Mutating a minibinder against a mycobacterial LpqB family protein

The starting design was a 74-residue minibinder, modelled against the edge of a strand in its target, an LpqB family beta-propeller domain-containing protein from Mycobacterium. The target sequence shown may be just one domain of that protein. All structures and outcomes here are model predictions, and experiments might show something different.

Target sequence: PDGRRVGGRSRLVGTVELGLPVRDVALGNDGNTAYVASCGPVVGSVLDVVDTRAATIVSTHKINEITGPLTRMTLSRDGERAYLISDDRVTVLGTRTQDVLGEVRVTKHPSALVESPDGHYLYVADHSGVLSVARLSSGTAPAAPCSGADEDDDATTGWLPELAPWEPVLA

Starting design: MDERIRREIEAAVDEVLRSRGEESVRVPLPASYPPSERDAVRRLLARRLDQASSPTVQNWRIVAADGGFVLSVR

This is the structural model for those sequences.
């Protein structure tokens, strides 16, 4: 009767209707919160915060800064940020407030990304068949030092969160 | 959905957008509303917020609170 049996076929345990085409989902580190990224043709990109134990939508957030087709979402290792890939851009949100913190530019056509376990590096897969690595500043979105060697590809503009009392290590 | 609640939805959407981020607006729902009706209200709120915000670039949010919703913009 429950959906927890191991070795059997999968079972549907519950459903939360979000009302828009879902593009990706990520689970917070304690498993109590799911972040669901949706994108519809009329309503653009929306992030729903879902209480996984109650199976209810806690909040719904419109993110107008995300333009183009949303394809992927990944959380930072500490769960405090979400990286959302839309078209050729990576937008960074704070997961507690759903505020846009900035944009990450590491590659031109990102297909997926993950943060290293220590939180210091961002690994970005690209549709061109390249895997790139960018060093992250403490408490900020990664600067893109390898893109800084190409003056036309300096994409660190647009993400400079308010500096904490300590200095960023990326330039 | 109750016609009174539809009018409250329209008024709340108009009010929160006029506030330009200075106030949030509550949309209370009857305790008797089942989850499916609450979901329908949430979807309508999102649609109306998105339709009405198109002249400006504003992020809106809907937070579930005590059987109803709280709307805000940024």
């Amino acid at each position: 009767p429950d959906g927890r049996r191991v070795g059997g076929r999968s079972r549907l345990v519950g459903t939360v209707e979000l009302g828009l085409p879902v593009r990706d989902v990520a689970l917070g580190n304690d498993g109590n919160t799911a972040y669901v990224a949706s994108c519809g043709p009329v309503v653009g990109s929306v992030l729903d915060v879902v209480d996984t134990r109650a199976a209810t939508i806690v909040s719904t957030h419109k993110i107008n800064e995300i333009t183009g087709p949303l394809t992927r979402m990944t959380l930072s290792r500490d769960g405090e940020r979400a990286y959302l890939i839309s078209d050729d851009r990576v937008t960074v949100l704070g997961t507690r407030t759903q505020d846009v913190l900035g944009e990450v530019r590491v590659t031109k056509h990102p297909s997926a990304l993950v943060e290293s376990p220590d939180g210091h590096y961002l690994y970005v897969a690209d549709h061109s068949g390249v895997l790139s690595v960018a060093r992250l500043s403490s408490g900020t979105a990664p600067a893109a030092p390898c893109s800084g060697a190409d003056e036309d590809d300096d994409a660190t503009t647009g993400w400079l969160p308010e500096l904490a009392p300590w200095e960023p290590v990326l330039a | 959905m109750d016609e009174r609640i539809r009018r409250e939805i329209e008024a709340a959407v108009d009010e929160v957008l006029r506030s330009r981020g200075e106030e949030s607006v509550r949309v209370p729902l009857p305790a008797s509303y089942p989850p499916s009706e609450r979901d329908a209200v949430r979807r309508l709120l999102a649609r109306r917020l998105d339709q009405a915000s198109s002249p400006t670039v504003q992020n809106w949010r809907i937070v579930a609170a005590d059987g109803g919703f709280v709307l805000s913009v940024r």

The binder's second strand paired with the target's, with backbone hydrogen bonds joining binder W60, I62 and A64 to target K62, T60 and V58, respectively. At one end of this pairing, binder V57, Q58 and N59 met the target loop around N64. On the binder's second helix, R42 reached the backbone of target L18 and rested against target I57, while D50 touched target V43 and formed a salt bridge with target K62. Binder R74, on the third strand, made another salt bridge with target D99.

Candidate 1. The effect of mutating D to N at position 50 and I to F at position 62 was strongly detrimental to predicted binding. On the helix, N50 still touched target V43, but the salt bridge to target K62 became a hydrogen bond from an uncharged side chain. On the strand, F62 kept its backbone bond to target T60 and laid its ring against that residue. Binder N59 lost contact with target I63. Either mutation, or both, could have caused the drop, and the starting design remained the running best.

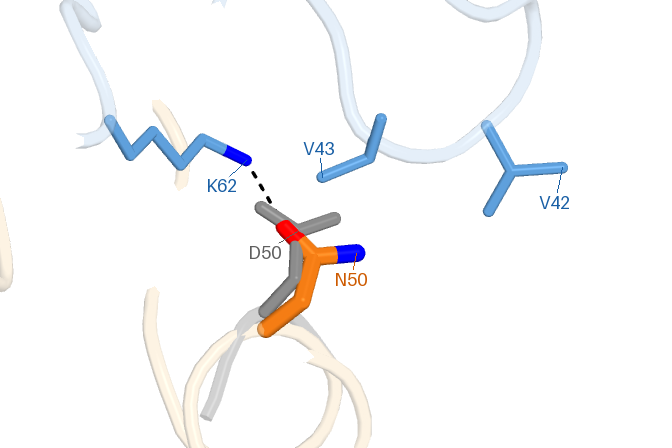
D to N at binder position 50 near target V42, V43 and K62, with the old side chain in gray, the new one in orange and target residues in blue. Throughout, dashed lines are the polar contacts of just the one model drawn; the text goes by what most predictions agree on, which may be fewer bonds.

Candidate 2. Following D to W at position 50 and R to Y at position 74, the target was predicted to be bound far worse than by the running best. W50 spread across target L20, G40, V43, V46 and K62, while Y74 only grazed target H61, K62, I63 and Q98. The salt bridges to target K62 and D99 were both gone, and the broader nonpolar contact apparently did not make up for the changes. The pair was dropped.

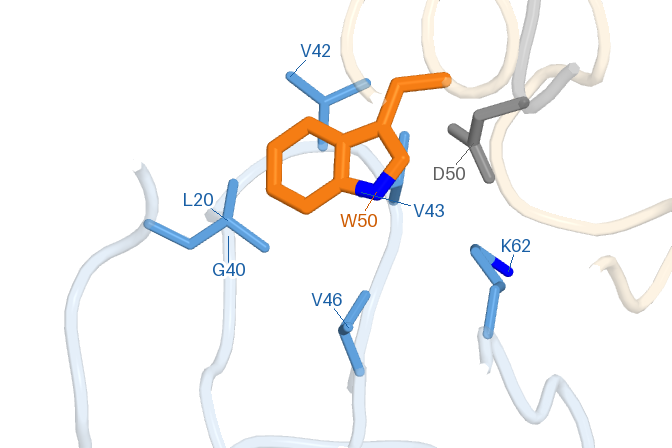
D to W at binder position 50, with target L20, G40, V42, V43, V46 and K62.

Candidate 3. Changing I to V at position 62 and A to T at position 64 was unfavorable for predicted binding. Both strand residues kept their backbone bonds, to target T60 and V58. T64 added a hydrogen bond to the backbone of target I57 but lacked the alanine's close fit against target V58. That exchange may have been a poor one, although the shorter side chain at position 62 could also have mattered. Neither mutation was kept.

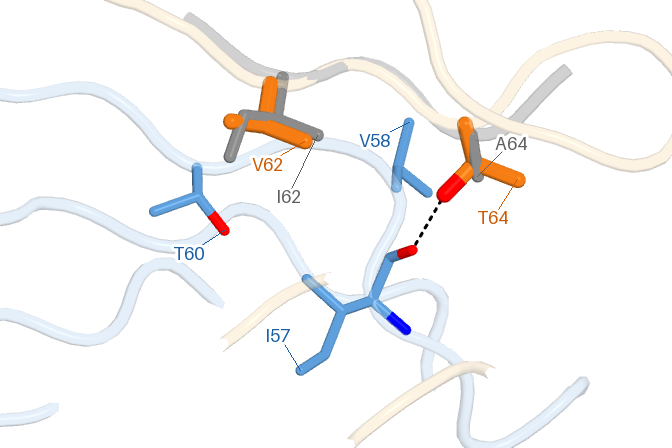
I to V at binder position 62 and A to T at position 64, with target I57, V58 and T60.

Candidate 4. The variant with R to L at position 61 and A to T at position 64 was predicted to bind much less strongly than the running best. Before these strand mutations, binder R61 had lain against target H61, and binder A64 against target V58. Afterwards the binder could not be placed reliably, so there were no new contacts to interpret. T64 had now appeared in two weaker candidates, though never alone. The starting design stayed in place.

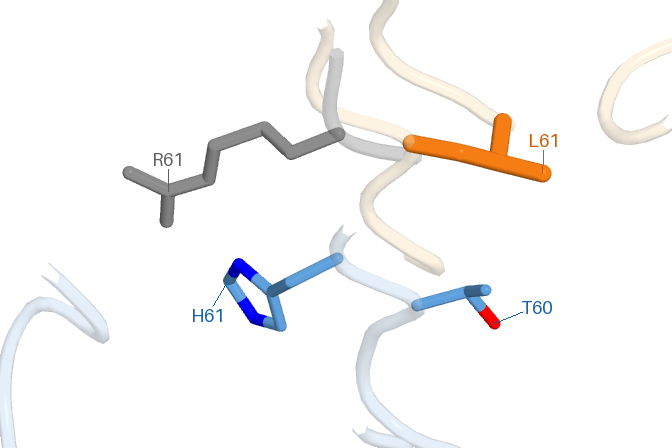
R to L at binder position 61, with the variant laid onto the earlier design's pose beside target T60 and H61.

Candidate 5. The effect of R to A at position 42 and D to S at position 50 on computed binding was neutral. A42 gave up the arginine's contacts with target L18 and I57, and S50 touched target V42 and V43 with no salt bridge. Elsewhere, binder V57 gained a backbone hydrogen bond to target N64, binder W60 reached target V46, and binder R61 formed a salt bridge with target D99. These gains may have offset the losses. The pair was not kept, but it suggested that losing the charge at position 50 did not by itself explain the earlier drops.

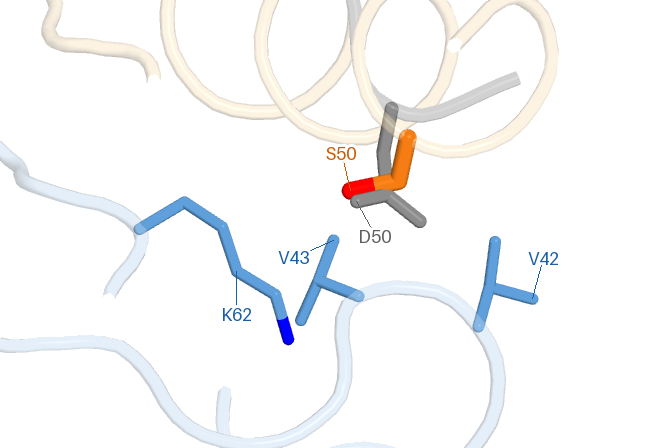
D to S at binder position 50, with target V42, V43 and K62.

Candidate 6. After R to E at position 42 and D to P at position 50, the target was expected to be bound far worse than by the running best. No dependable bound arrangement emerged to compare with the old contacts to target L18, I57, V43 and K62. Glutamate would bring a negative charge near target E17 and D48, and proline tends to disrupt a helix. Both were plausible causes, and both mutations were discarded.

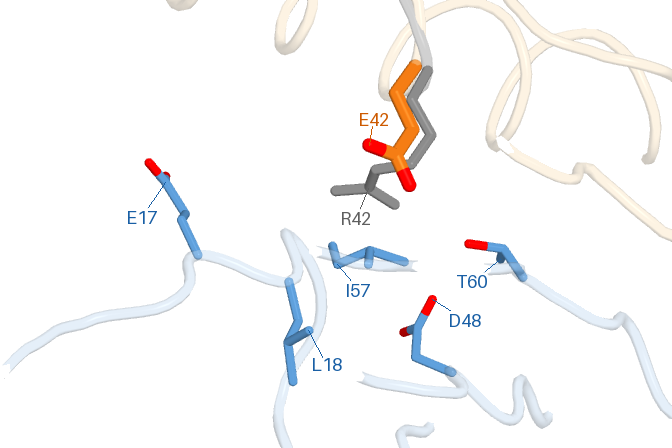
R to E at binder position 42, with the variant superimposed on the earlier design's pose near target E17, L18, D48, I57 and T60.

Candidate 7. V to G at position 57 was favorable for predicted binding. The valine in this binder loop had leaned on target N64, whereas the glycine hydrogen-bonded to it through the backbone. Binder N59 lost its contact with target I63. Glycine allows backbone angles that a branched residue resists, which may have let the loop settle more comfortably. This single mutation gave the new running best.

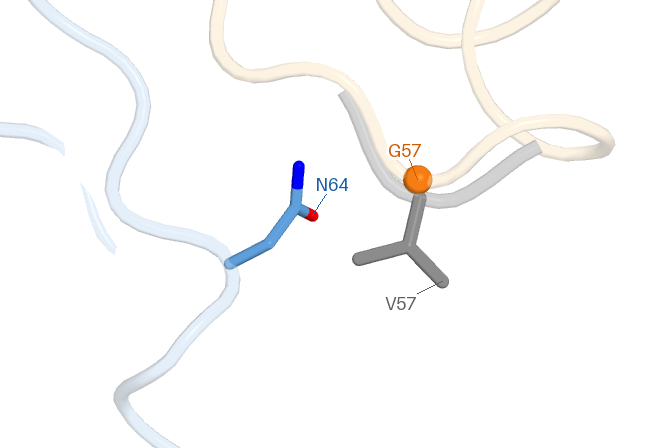
V to G at binder position 57, beside target N64.

Candidate 8. With G back to V at position 57 and Q to T at position 58, the variant was predicted to bind less strongly than the running best. Both loop residues retained backbone hydrogen bonds to target N64, so that bond alone was unlikely to explain glycine's advantage. Binder R42 traded its bond to target L18 for one to target T60, binder W60 lost contact with target V43, and binder A64 regained contact with target V58. Two neighboring branched residues may have constrained the loop. G57 and Q58 stayed.

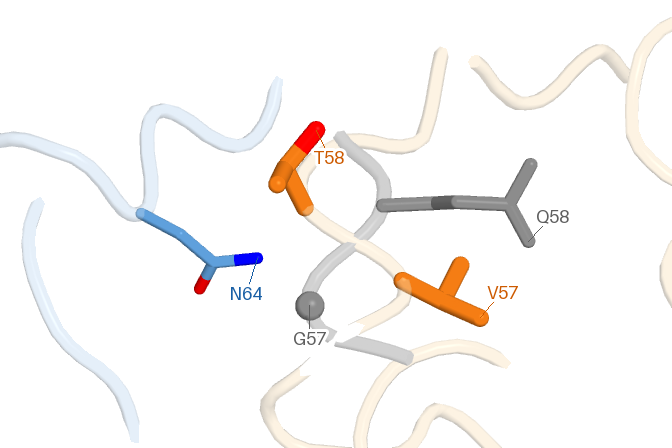
G to V at binder position 57 and Q to T at position 58, beside target N64.

Candidate 9. The effect of R to Y at position 47 and R to S at position 61 on modelled binding was favorable. On the helix, R47 had made no lasting contact, while Y47 rested against target V42, a nonpolar partner suited to its ring. On the strand, S61 preserved the contact with target H61 and added a hydrogen bond to it. Either could have supplied the gain, and both were carried forward in the new running best.

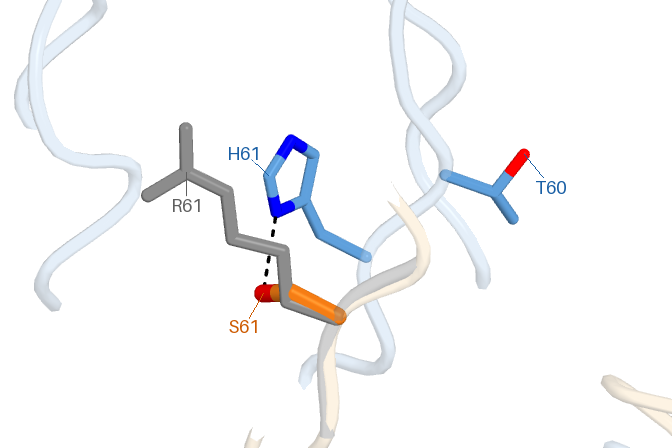
R to S at binder position 61, with target T60 and H61.

Candidate 10. Following Y to F at position 47 and A to F at position 64, the target was predicted to be bound about as well as by the running best. F47 still met target V42, suggesting that the tyrosine's hydroxyl was dispensable. F64 kept the backbone bond to target V58 but found no additional partner for its ring. Its bulk appeared to be tolerated, making size alone a poor explanation for the results with threonine there. The running best was unchanged.

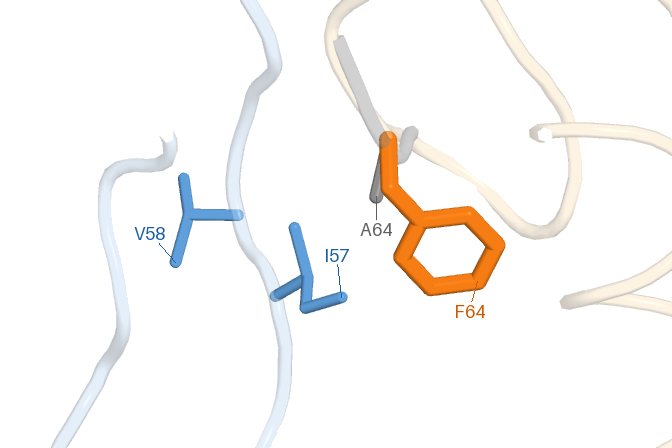
A to F at binder position 64, with target I57 and V58.

Candidate 11. N to I at position 59 was neutral for predicted binding. At the start of the binder's second strand, the asparagine had hydrogen-bonded to target N64 and E65. Isoleucine lost those bonds and lay against target K62 and N64, and binder Q58 also lost its backbone bond to target N64. Exposed hydrogen bonds compete with water, so nonpolar contact may have been an even exchange. N59 was retained.

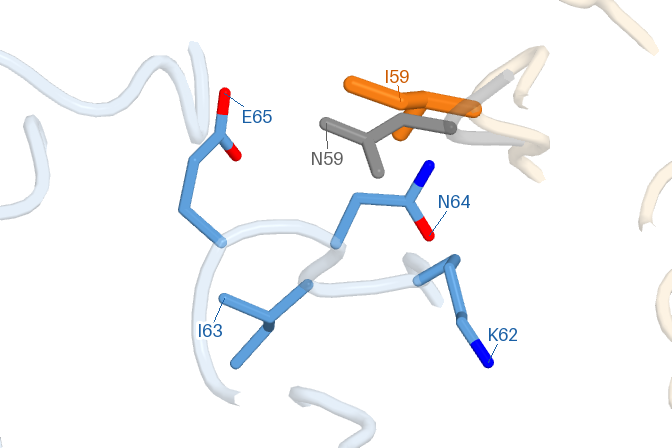
N to I at binder position 59, with target K62, I63, N64 and E65.

Candidate 12. The variant carrying R to I at position 43 and A to M at position 46 was predicted to bind more strongly than the running best. On the helix, R43 had only brushed target G19, and A46 had no consistent partner. I43 now sat against target G19, and M46 reached target L20 and V43. Binder R42 also gained a salt bridge to target D48, and binder Y47 extended to target V43. The pair seemed to seat the helix more fully on this nonpolar patch, and both mutations entered the running best.

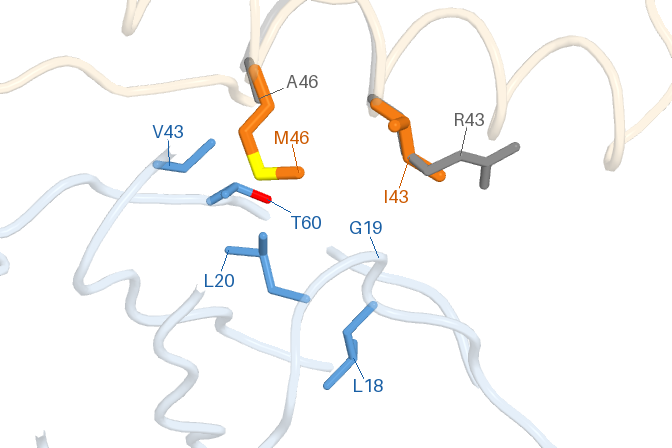
R to I at binder position 43 and A to M at position 46, with target L18, G19, L20, V43 and T60.

Candidate 13. The effect of R to V at position 42 and I to H at position 62 on predicted binding was detrimental. V42 still touched target I57 but lost the arginine's bonds to the backbone of target E17 and L18 and its salt bridge to target D48. H62 kept the strand pairing and added side-chain contact and a hydrogen bond with target T60. Binder I43, M46 and Y47 gained contacts around target L18 and G19, while binder Y47, N59 and W60 lost touch with target V42, K62 and V43, respectively. The helix may have shifted without its polar anchor, though the histidine could have contributed. The pair was set aside.

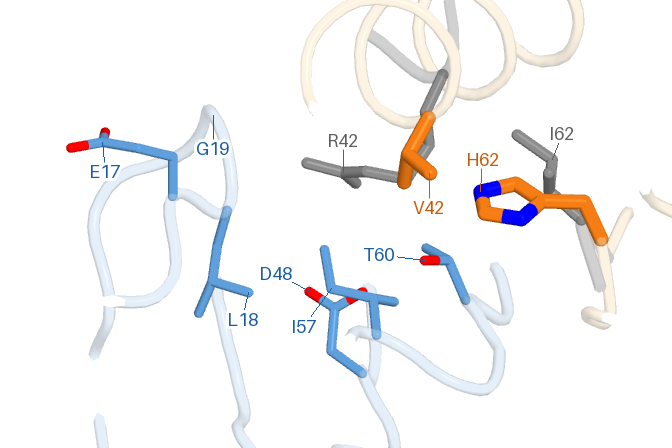
R to V at binder position 42 and I to H at position 62, with target E17, L18, G19, D48, I57 and T60.

Candidate 14. After R to F at position 42 and N to Q at position 59, the target was expected to be bound much worse than by the running best. F42 lay against target I57 and T60 but could not replace the arginine's polar bonds. The longer Q59 bonded to the backbone of target K62 in place of target N64 and E65. Binder Y47 gained a backbone partner in target G19, but binder M46 and W60 both left target V43. As in candidate 13, replacing R42 coincided with a looser hold on the target's valines, which may have been part of the cost. Neither mutation was kept.

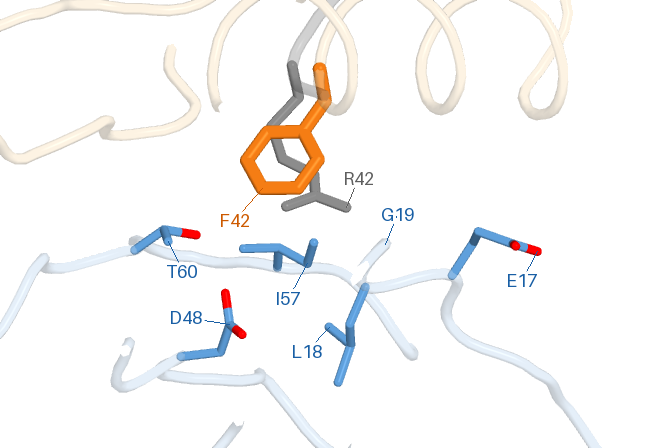
R to F at binder position 42, with target E17, L18, G19, D48, I57 and T60.

Candidate 15. M to Y at position 46 was unfavorable for computed binding. The tyrosine kept the methionine's contacts with target L20 and V43 and added target V46 and T60. Binder N59 regained target I63, but binder W60 lost target V43. The rigid ring may have crowded a space that flexible methionine shared more easily with the tryptophan. M46 stayed.

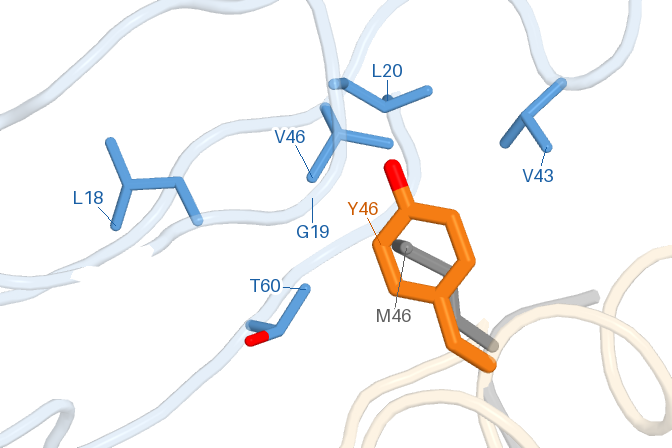
M to Y at binder position 46, with target L18, G19, L20, V43, V46 and T60.

Candidate 16. With Y to Q at position 47 and I to T at position 62, the variant was predicted to bind about as strongly as the running best. Q47 touched target V42 but no longer V43, and T62 kept the backbone bond to target T60. Binder M46 moved from target V43 to T60, while binder R42 and S61 lost hydrogen bonds to target E17 and H61. The contacts did not explain why these losses cost so little. The running best was retained.

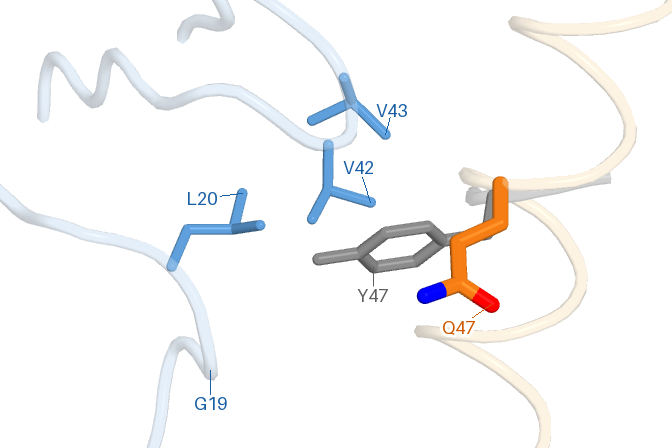
Y to Q at binder position 47, with target G19, L20, V42 and V43.

The best design overall was candidate 12, which was predicted to bind far better than the starting design, with a confidently modelled interface. It carried R to I at position 43, A to M at position 46, R to Y at position 47, V to G at position 57 and R to S at position 61.

Final design: MDERIRREIEAAVDEVLRSRGEESVRVPLPASYPPSERDAVRILLMYRLDQASSPTGQNWSIVAADGGFVLSVR

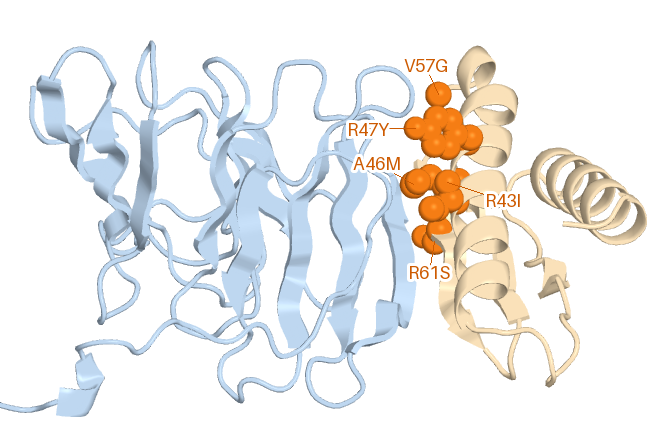
The whole final complex, with the target in pale blue, the binder in pale orange and the side chains that differ from the start as orange spheres.

For this target, the predictions favored a paired strand supported by a helix covering the nonpolar patch beside it. Binder positions 60, 62 and 64 supplied backbone bonds to target K62, T60 and V58, with W60 also covering target V43 and V46. Larger side chains at 62 and 64 brought no evident benefit. The favored design had a small polar residue at 61, facing target H61, and glycine at 57, beside target N64. Position 59 accepted asparagine or isoleucine.

On the helix, the predictions favored nonpolar side chains of the right shape: isoleucine at 43 against target G19, flexible methionine at 46 against target L20 and V43, and tyrosine at 47 against target V42, where phenylalanine and glutamine also appeared tolerable. Around this patch, binder R42, D50 and R74 paired with target D48, K62 and D99. These charges seemed worth keeping, although R42 and D50 had been replaced together at little predicted cost early on.

The clearest thing to avoid was tyrosine at 46, which lowered predicted binding on its own. Acidic or larger nonpolar replacements for R42, proline or tryptophan at 50, and threonine at 64 were also suspect, but each was seen only alongside another mutation. Touching more of the target did not reliably improve the predictions, particularly when established contacts were lost in exchange.